Q: The target is a bacterial universal stress protein, with this sequence: MQPITDILVPTDFSDHARYALEYAAELARRLGATLHILHVIEPIIYPAEWGYSQVGLTELEQELHRMAQQELDKLVEALRAEGLAVRAEILHGRASEQIVRYAQEHGIGLISIGTHGRGGLEHFLFGSTTERVLRKAPCPVLAVRLPQGEQSRG

The starting design is a minibinder of 68 residues: MVFVELHFPGKGILIFETDPDGSATVYFKPKDSDKLKIIVKLPANEDLLNYLVEAVESTEKELIELIQ

How does it sit on the target?

A: The structures and binding effects described here are model predictions, so experiments might show something different. The binder's first strand pairs with a target strand, its Phe3, Glu5 and His7 forming backbone hydrogen bonds with the target's Arg145, Ala143 and Val141. The binder's first helix lies against the target's Tyr23, Glu26, Arg30 and Leu31 and reaches Ile4. Elsewhere, binder side chains meet a target loop carrying Leu121, Phe124 and Phe126. Each mutant is compared with the reference, the best design so far, beginning with this one.

Q: What does M1S do?

A: It leaves the ranking about the same. The binder's Met1 only grazes the target's Arg145, and serine finds no lasting contact, so there seems little to lose here. The reference keeps methionine.

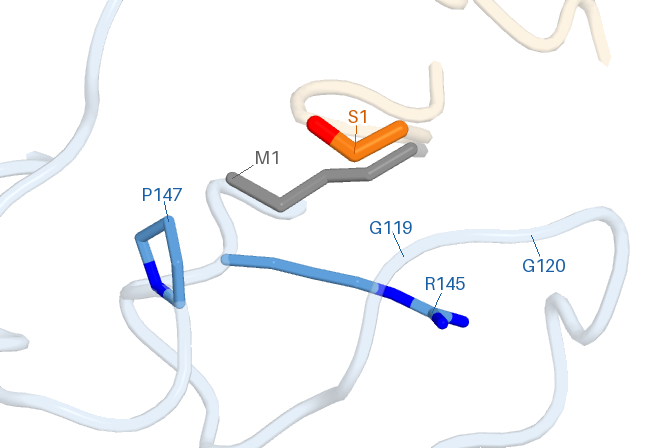
M1S near the target's Arg145 and Pro147, with the old side chain in gray, the new one in orange and target residues in blue. Here and below, any dashes link polar atoms that lie close in one sampled model; some don't hold up in repeat predictions, and the text doesn't count them.

Q: What about reversing a charge with E5K?

A: That mutant ranks lower. Like the binder's Glu5, lysine rests on the target's Phe124 and keeps the backbone bond to Ala143. However, the binder's His7 leaves the target's Phe126, and its Leu52 moves from the target's Tyr23 to Leu27 and Leu142. The reversed charge may unsettle the surrounding packing.

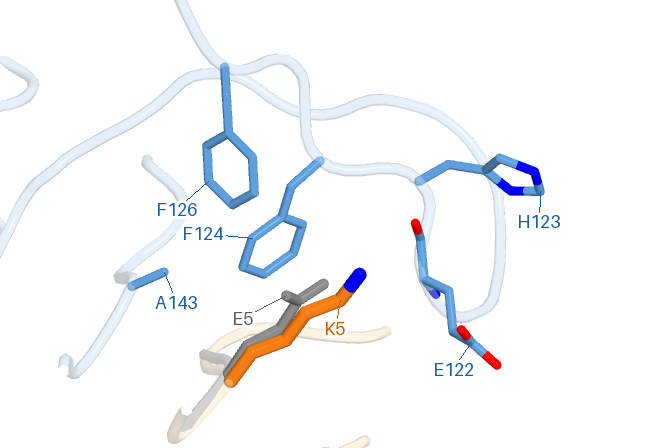
E5K with the target's Phe124, Phe126 and Ala143.

Q: How does L49Y fare, in the first helix?

A: It is a better predicted binder and becomes the reference. The binder's Leu49 lies against Tyr23, Glu26 and Arg30 on a target helix. Tyrosine keeps those partners and also reaches Leu27, which suggests that a broad, flat ring covers this surface more fully.

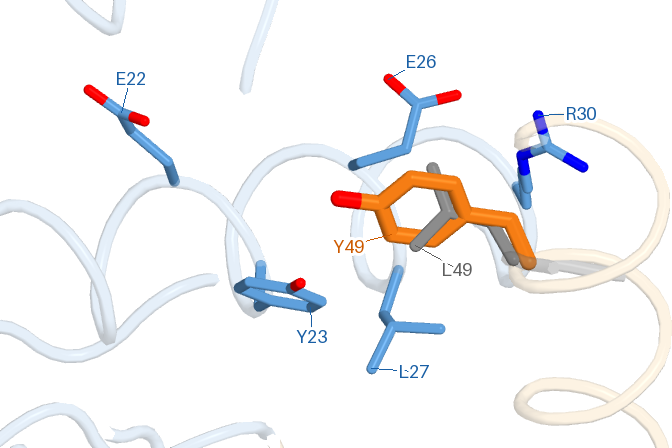
L49Y with the target's Tyr23, Glu26, Leu27 and Arg30.

Q: With that in place, what happens with Y27Q?

A: The substitution is expected to reduce affinity. Tyr27, on the binder's third strand, leans on the target's Leu121, whereas glutamine holds no stable contact. The binder's Val2 and Leu36 also lose Leu121, so the ring may help organize this side of the binder.

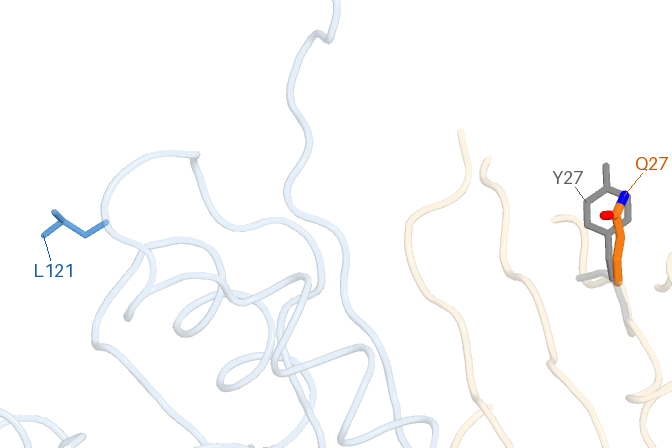
Y27Q with the target's Leu121.

Q: And N50D?

A: It ranks below the reference. The hydrogen bond from the binder's Asn50 to the target's Arg30 becomes a salt bridge, which sounds favorable, but exposed charge pairs often gain little because water competes for them. The binder's Val2 and Phe3 also change partners, with Phe3 leaving the target's Tyr23. The contacts do not settle the cause.

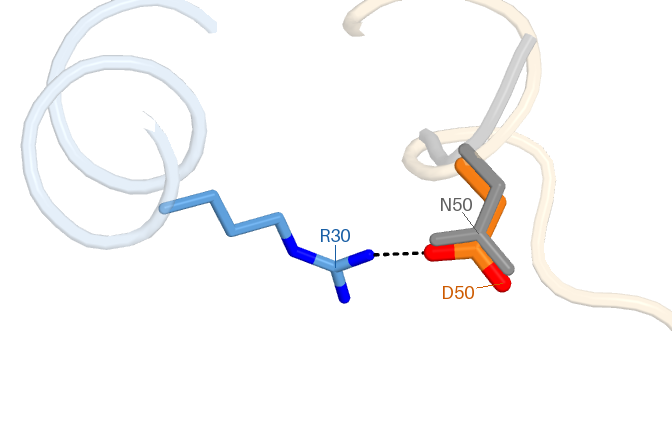
N50D with the target's Arg30.

Q: What does E5M do to the pairing strand?

A: It gives a much poorer predicted binder. Methionine keeps the backbone bond and the contact with the target's Phe124, and adds packing against Phe126 and Ala143. Meanwhile the binder's Val2 trades the target's Leu121 and Phe124 for Tyr19, and its Phe3 leaves Tyr23. The added hydrophobic contact apparently cannot replace what glutamate provides.

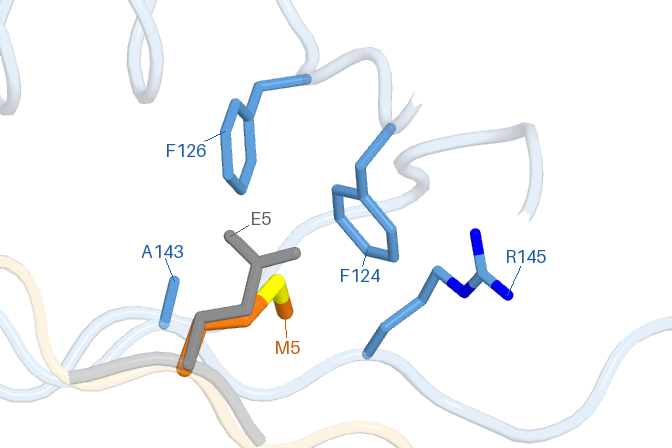
E5M with the target's Phe124, Phe126, Ala143 and Arg145.

Q: How about V2L, near the start of that strand?

A: This is expected to hurt. In the reference, the binder's Val2 nestles against the target's Leu121 and Phe124, while leucine merely brushes Arg145. Valine branches close to the backbone and suits strands well, so its compact shape may fit here better.

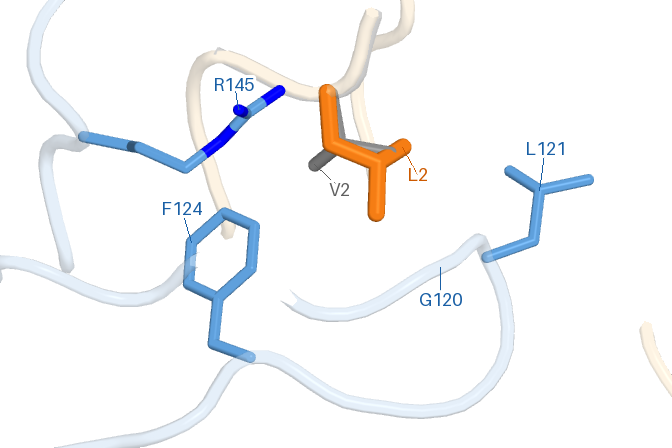
V2L with the target's Leu121, Phe124 and Arg145.

Q: Isoleucine also branches close to the backbone. What comes of E5I?

A: It ranks far lower. Isoleucine retains the backbone bond to the target's Ala143 and touches Phe126 as well as Phe124, while the binder's Val2 and Phe3 again rearrange. With both hydrophobic replacements faring very poorly and lysine less so, the position seems to prefer a polar side chain, especially the acidic one, despite its aromatic neighbors.

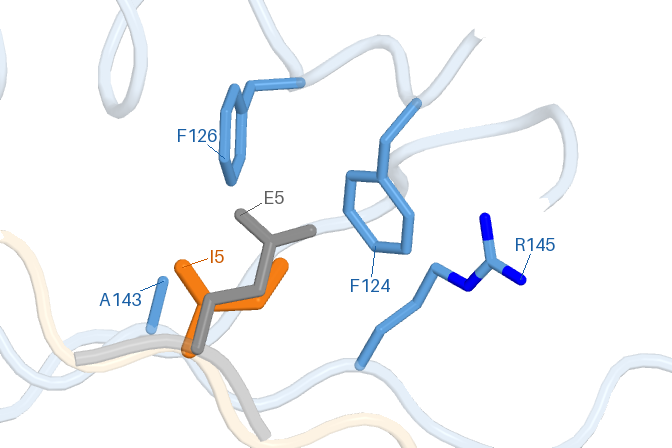
E5I with the target's Phe124, Phe126, Ala143 and Arg145.

Q: What about P9N, in the loop after the strand?

A: Predicted affinity falls. The binder's Pro9 sits against the target's Cys139, and asparagine swaps that for a hydrogen bond to the backbone of Ala137. Farther off, the binder's Glu57 loses both its packing and its hydrogen bond with the target's Ile4. Proline's rigidity may help hold the binder in position.

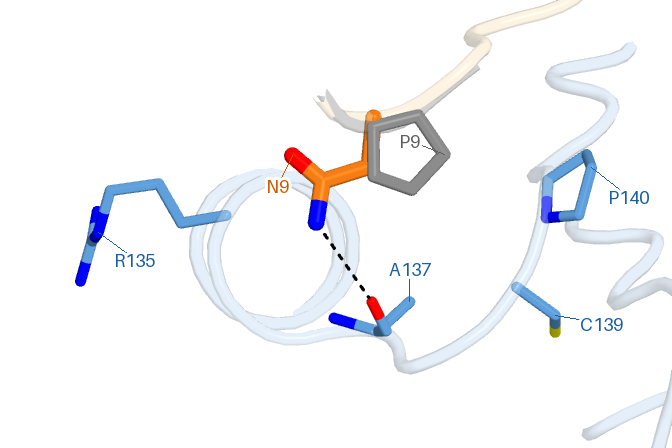
P9N with the target's Ala137, Cys139 and Pro140.

Q: And L6M?

A: The mutant is a poorer predicted binder. Methionine meets the target's Leu142 just as the binder's Leu6 does, but the binder's Val2 loses the target's Leu121 and its Glu57 loses Ile4. A flexible, unbranched side chain perhaps seats the strand less precisely.

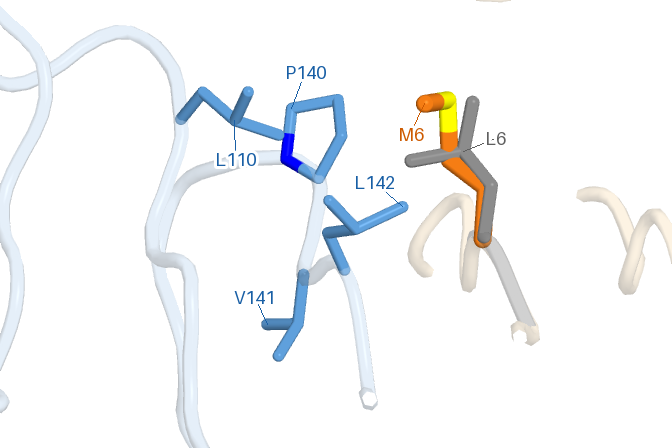
L6M with the target's Leu110, Pro140, Val141 and Leu142.

Q: What if Y49F removes the hydroxyl from the binder's Tyr49?

A: The ranking is essentially unchanged, and tyrosine stays. Phenylalanine covers the same target residues, Tyr23, Glu26, Leu27 and Arg30. This points to the ring as the useful part, with the hydroxyl adding little.

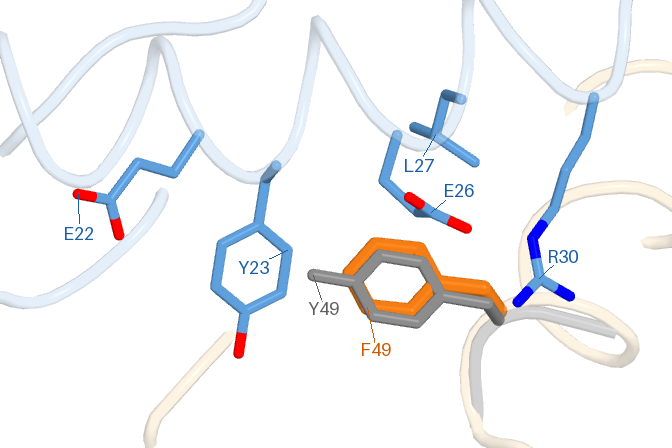
Y49F with the target's Tyr23, Glu26, Leu27 and Arg30.

Q: How does L36V compare?

A: It ranks about level with the reference and is not carried forward. Leu36, in a binder loop, touches the target's Leu121. The shorter valine does not, and the binder's Val2 loses that residue too, so these contacts appear dispensable.

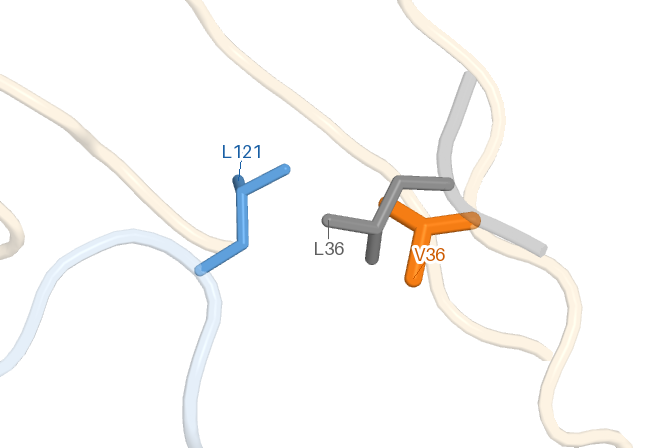
L36V with the target's Leu121.

Q: What does L52R do in the first helix?

A: It is expected to hurt greatly. The binder's Leu52 lies against the target's Tyr23, but with arginine the complex has no reliable predicted arrangement, so new contacts cannot be described. A plausible reason is that a long, charged side chain is hard to accommodate in this largely hydrophobic area.

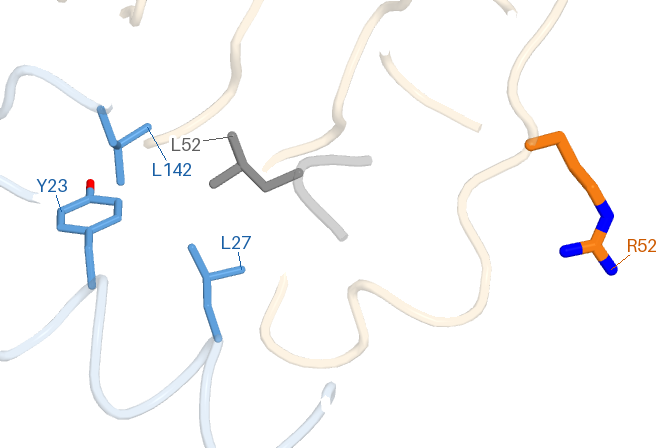
L52R laid onto the reference's pose, with the target's Tyr23, Leu27 and Leu142.

Q: And L36M, back in the loop?

A: It makes no clear difference to the ranking, so leucine remains. Methionine has no persistent target contact, the binder's Val2 and Tyr27 come away from the target's Leu121, and its Phe3 leaves Tyr23. As with valine, contact with Leu121 does not seem decisive by itself.

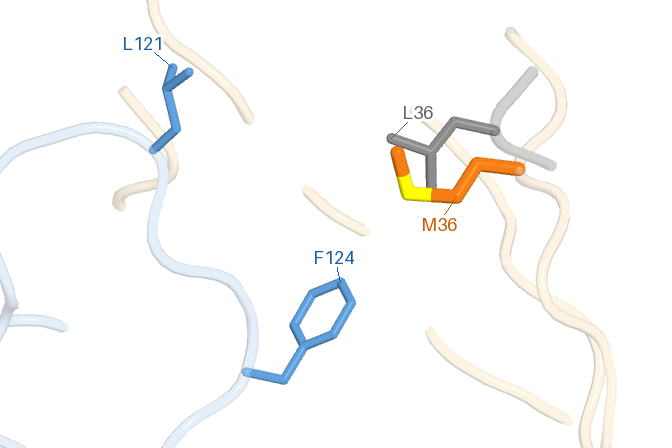
L36M with the target's Leu121 and Phe124.

Q: What happens with V4L, in the pairing strand?

A: It ranks higher, and the new reference carries both L49Y and V4L. The binder's Val4 touches the target's Tyr23, Leu142 and Val144, while leucine keeps only Tyr23 and Val144. Elsewhere, the binder's Val2 moves from the target's Leu121 and Phe124 to Tyr19, its Glu57 gains Gln2, and its Glu62 hydrogen bonds to the backbone of the target's Met1. The larger side chain may adjust how the whole binder sits, since the local contacts alone do not explain the gain.

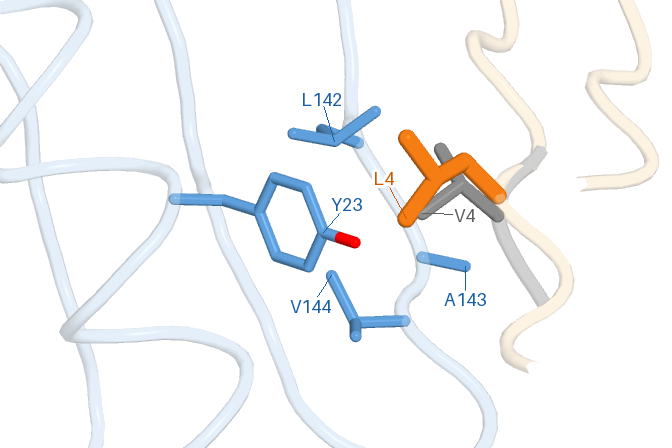
V4L with the target's Tyr23, Leu142 and Val144.

Q: On that background, what about Y49R?

A: This substitution is expected to reduce affinity sharply. The binder's Tyr49 now covers the target's Tyr23, Glu26 and Arg30. Arginine loses Tyr23 and touches Glu26 without forming a salt bridge. Leucine, tyrosine and phenylalanine all reach Tyr23, so nonpolar coverage probably matters, and a positive charge beside Arg30 may add a penalty.

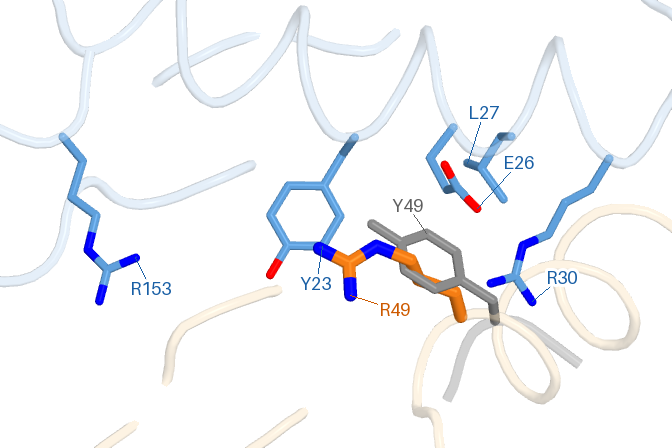
Y49R with the target's Tyr23, Glu26, Leu27 and Arg30.

Q: How does P9W fare?

A: It is a far poorer predicted binder. The pose shifts, and in place of proline's contact with the target's Cys139, tryptophan lies on a different target patch, made of Phe13, Leu64, Met67 and Ala68. The binder's Glu57 also loses its backbone bond with the target's Gln2. Taken with asparagine, this suggests that the loop depends on proline's compact, constrained shape.

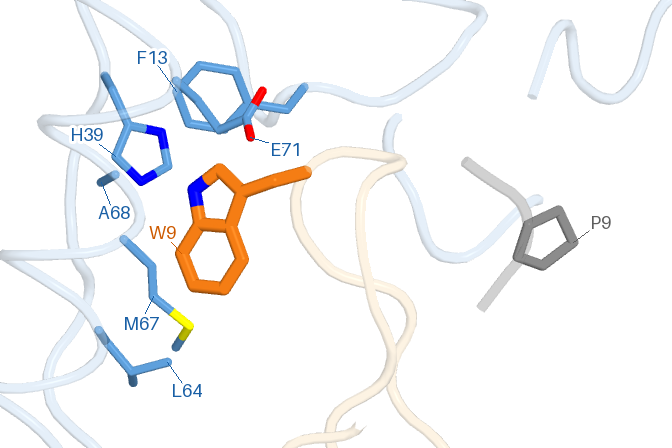
P9W with the old binder laid onto the new pose, near the target's Phe13, Leu64, Met67 and Ala68.

Q: What does Y27F do?

A: It is predicted to be roughly neutral, and the reference keeps tyrosine. Phenylalanine lacks the steady contact that the binder's Tyr27 makes with the target's Leu121. Glutamine loses it too but ranks lower, so the ring may matter more for the binder's own structure than for that contact.

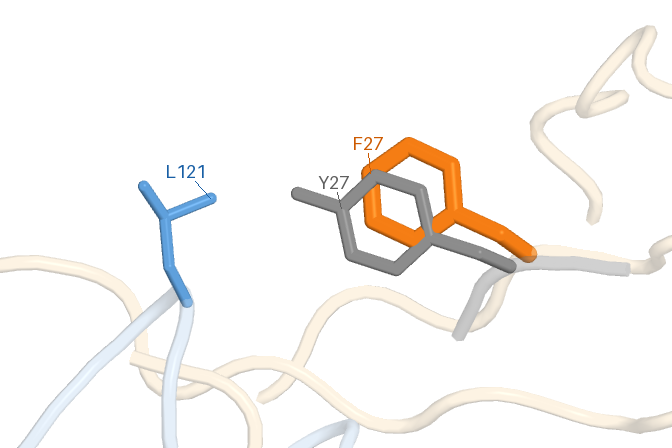
Y27F with the target's Leu121.

Q: And F8S, at the end of the pairing strand?

A: It ranks lower. Serine still touches the target's Pro140, but offers much less surface than the binder's Phe8, and aromatic rings generally stack well on proline. The binder's Pro9 picks up Pro140, while its Glu57 loses the target's Gln2 and Pro3. The missing bulk may loosen the fit.

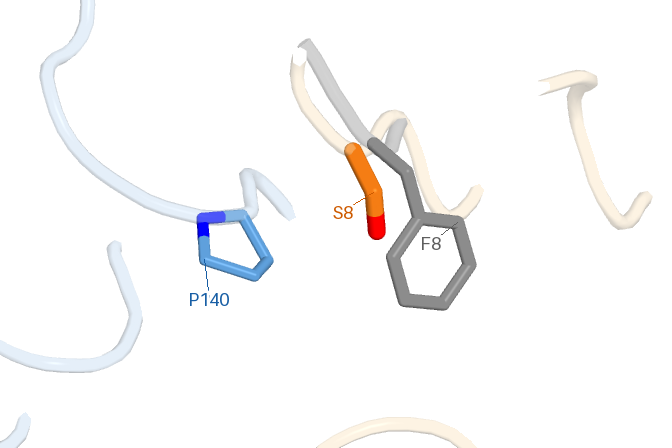
F8S with the target's Pro140.

Q: Which design is best overall?

A: The one carrying V4L and L49Y, which ranks far higher than the start and has a confidently predicted interface: MVFLELHFPGKGILIFETDPDGSATVYFKPKDSDKLKIIVKLPANEDLYNYLVEAVESTEKELIELIQ

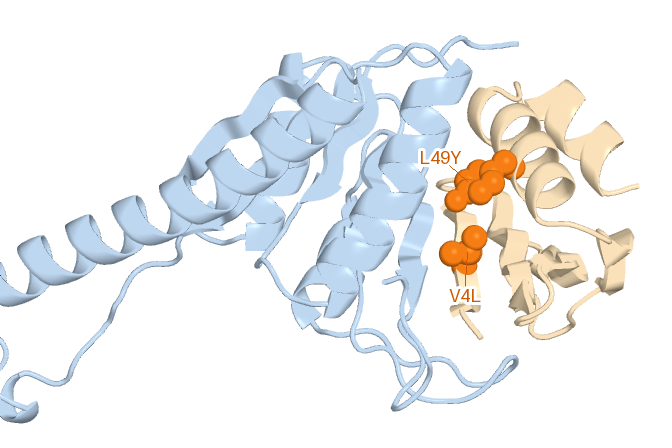
The whole final complex, with the target in pale blue, the binder in pale orange and the side chains changed by V4L and L49Y as orange spheres.

Q: What does this target want from a binder?

A: The predictions favor a strand that pairs through its backbone with the target's Val141, Ala143 and Arg145, supported by closely fitted side chains. Along that binder strand they favor compact valine at position 2, leucine at 4 against the target's Tyr23 and Val144, glutamate at 5, leucine at 6 against Leu142, and an aromatic ring at 8 against Pro140, followed by proline at 9.

On the binder's helix, they favor an aromatic residue at 49, spread over the target's Tyr23, Glu26 and Arg30, and leucine over arginine at 52. Binder position 27 appears to need a ring but not a hydroxyl, while 1 and 36 tolerate the substitutions tried.

The changes predicted to cost most are arginine at 49 or 52, hydrophobic residues at 5 and tryptophan at 9. An added contact is no guarantee either, since a new salt bridge at 50 and a new hydrogen bond at 9 both come with poorer predicted binding.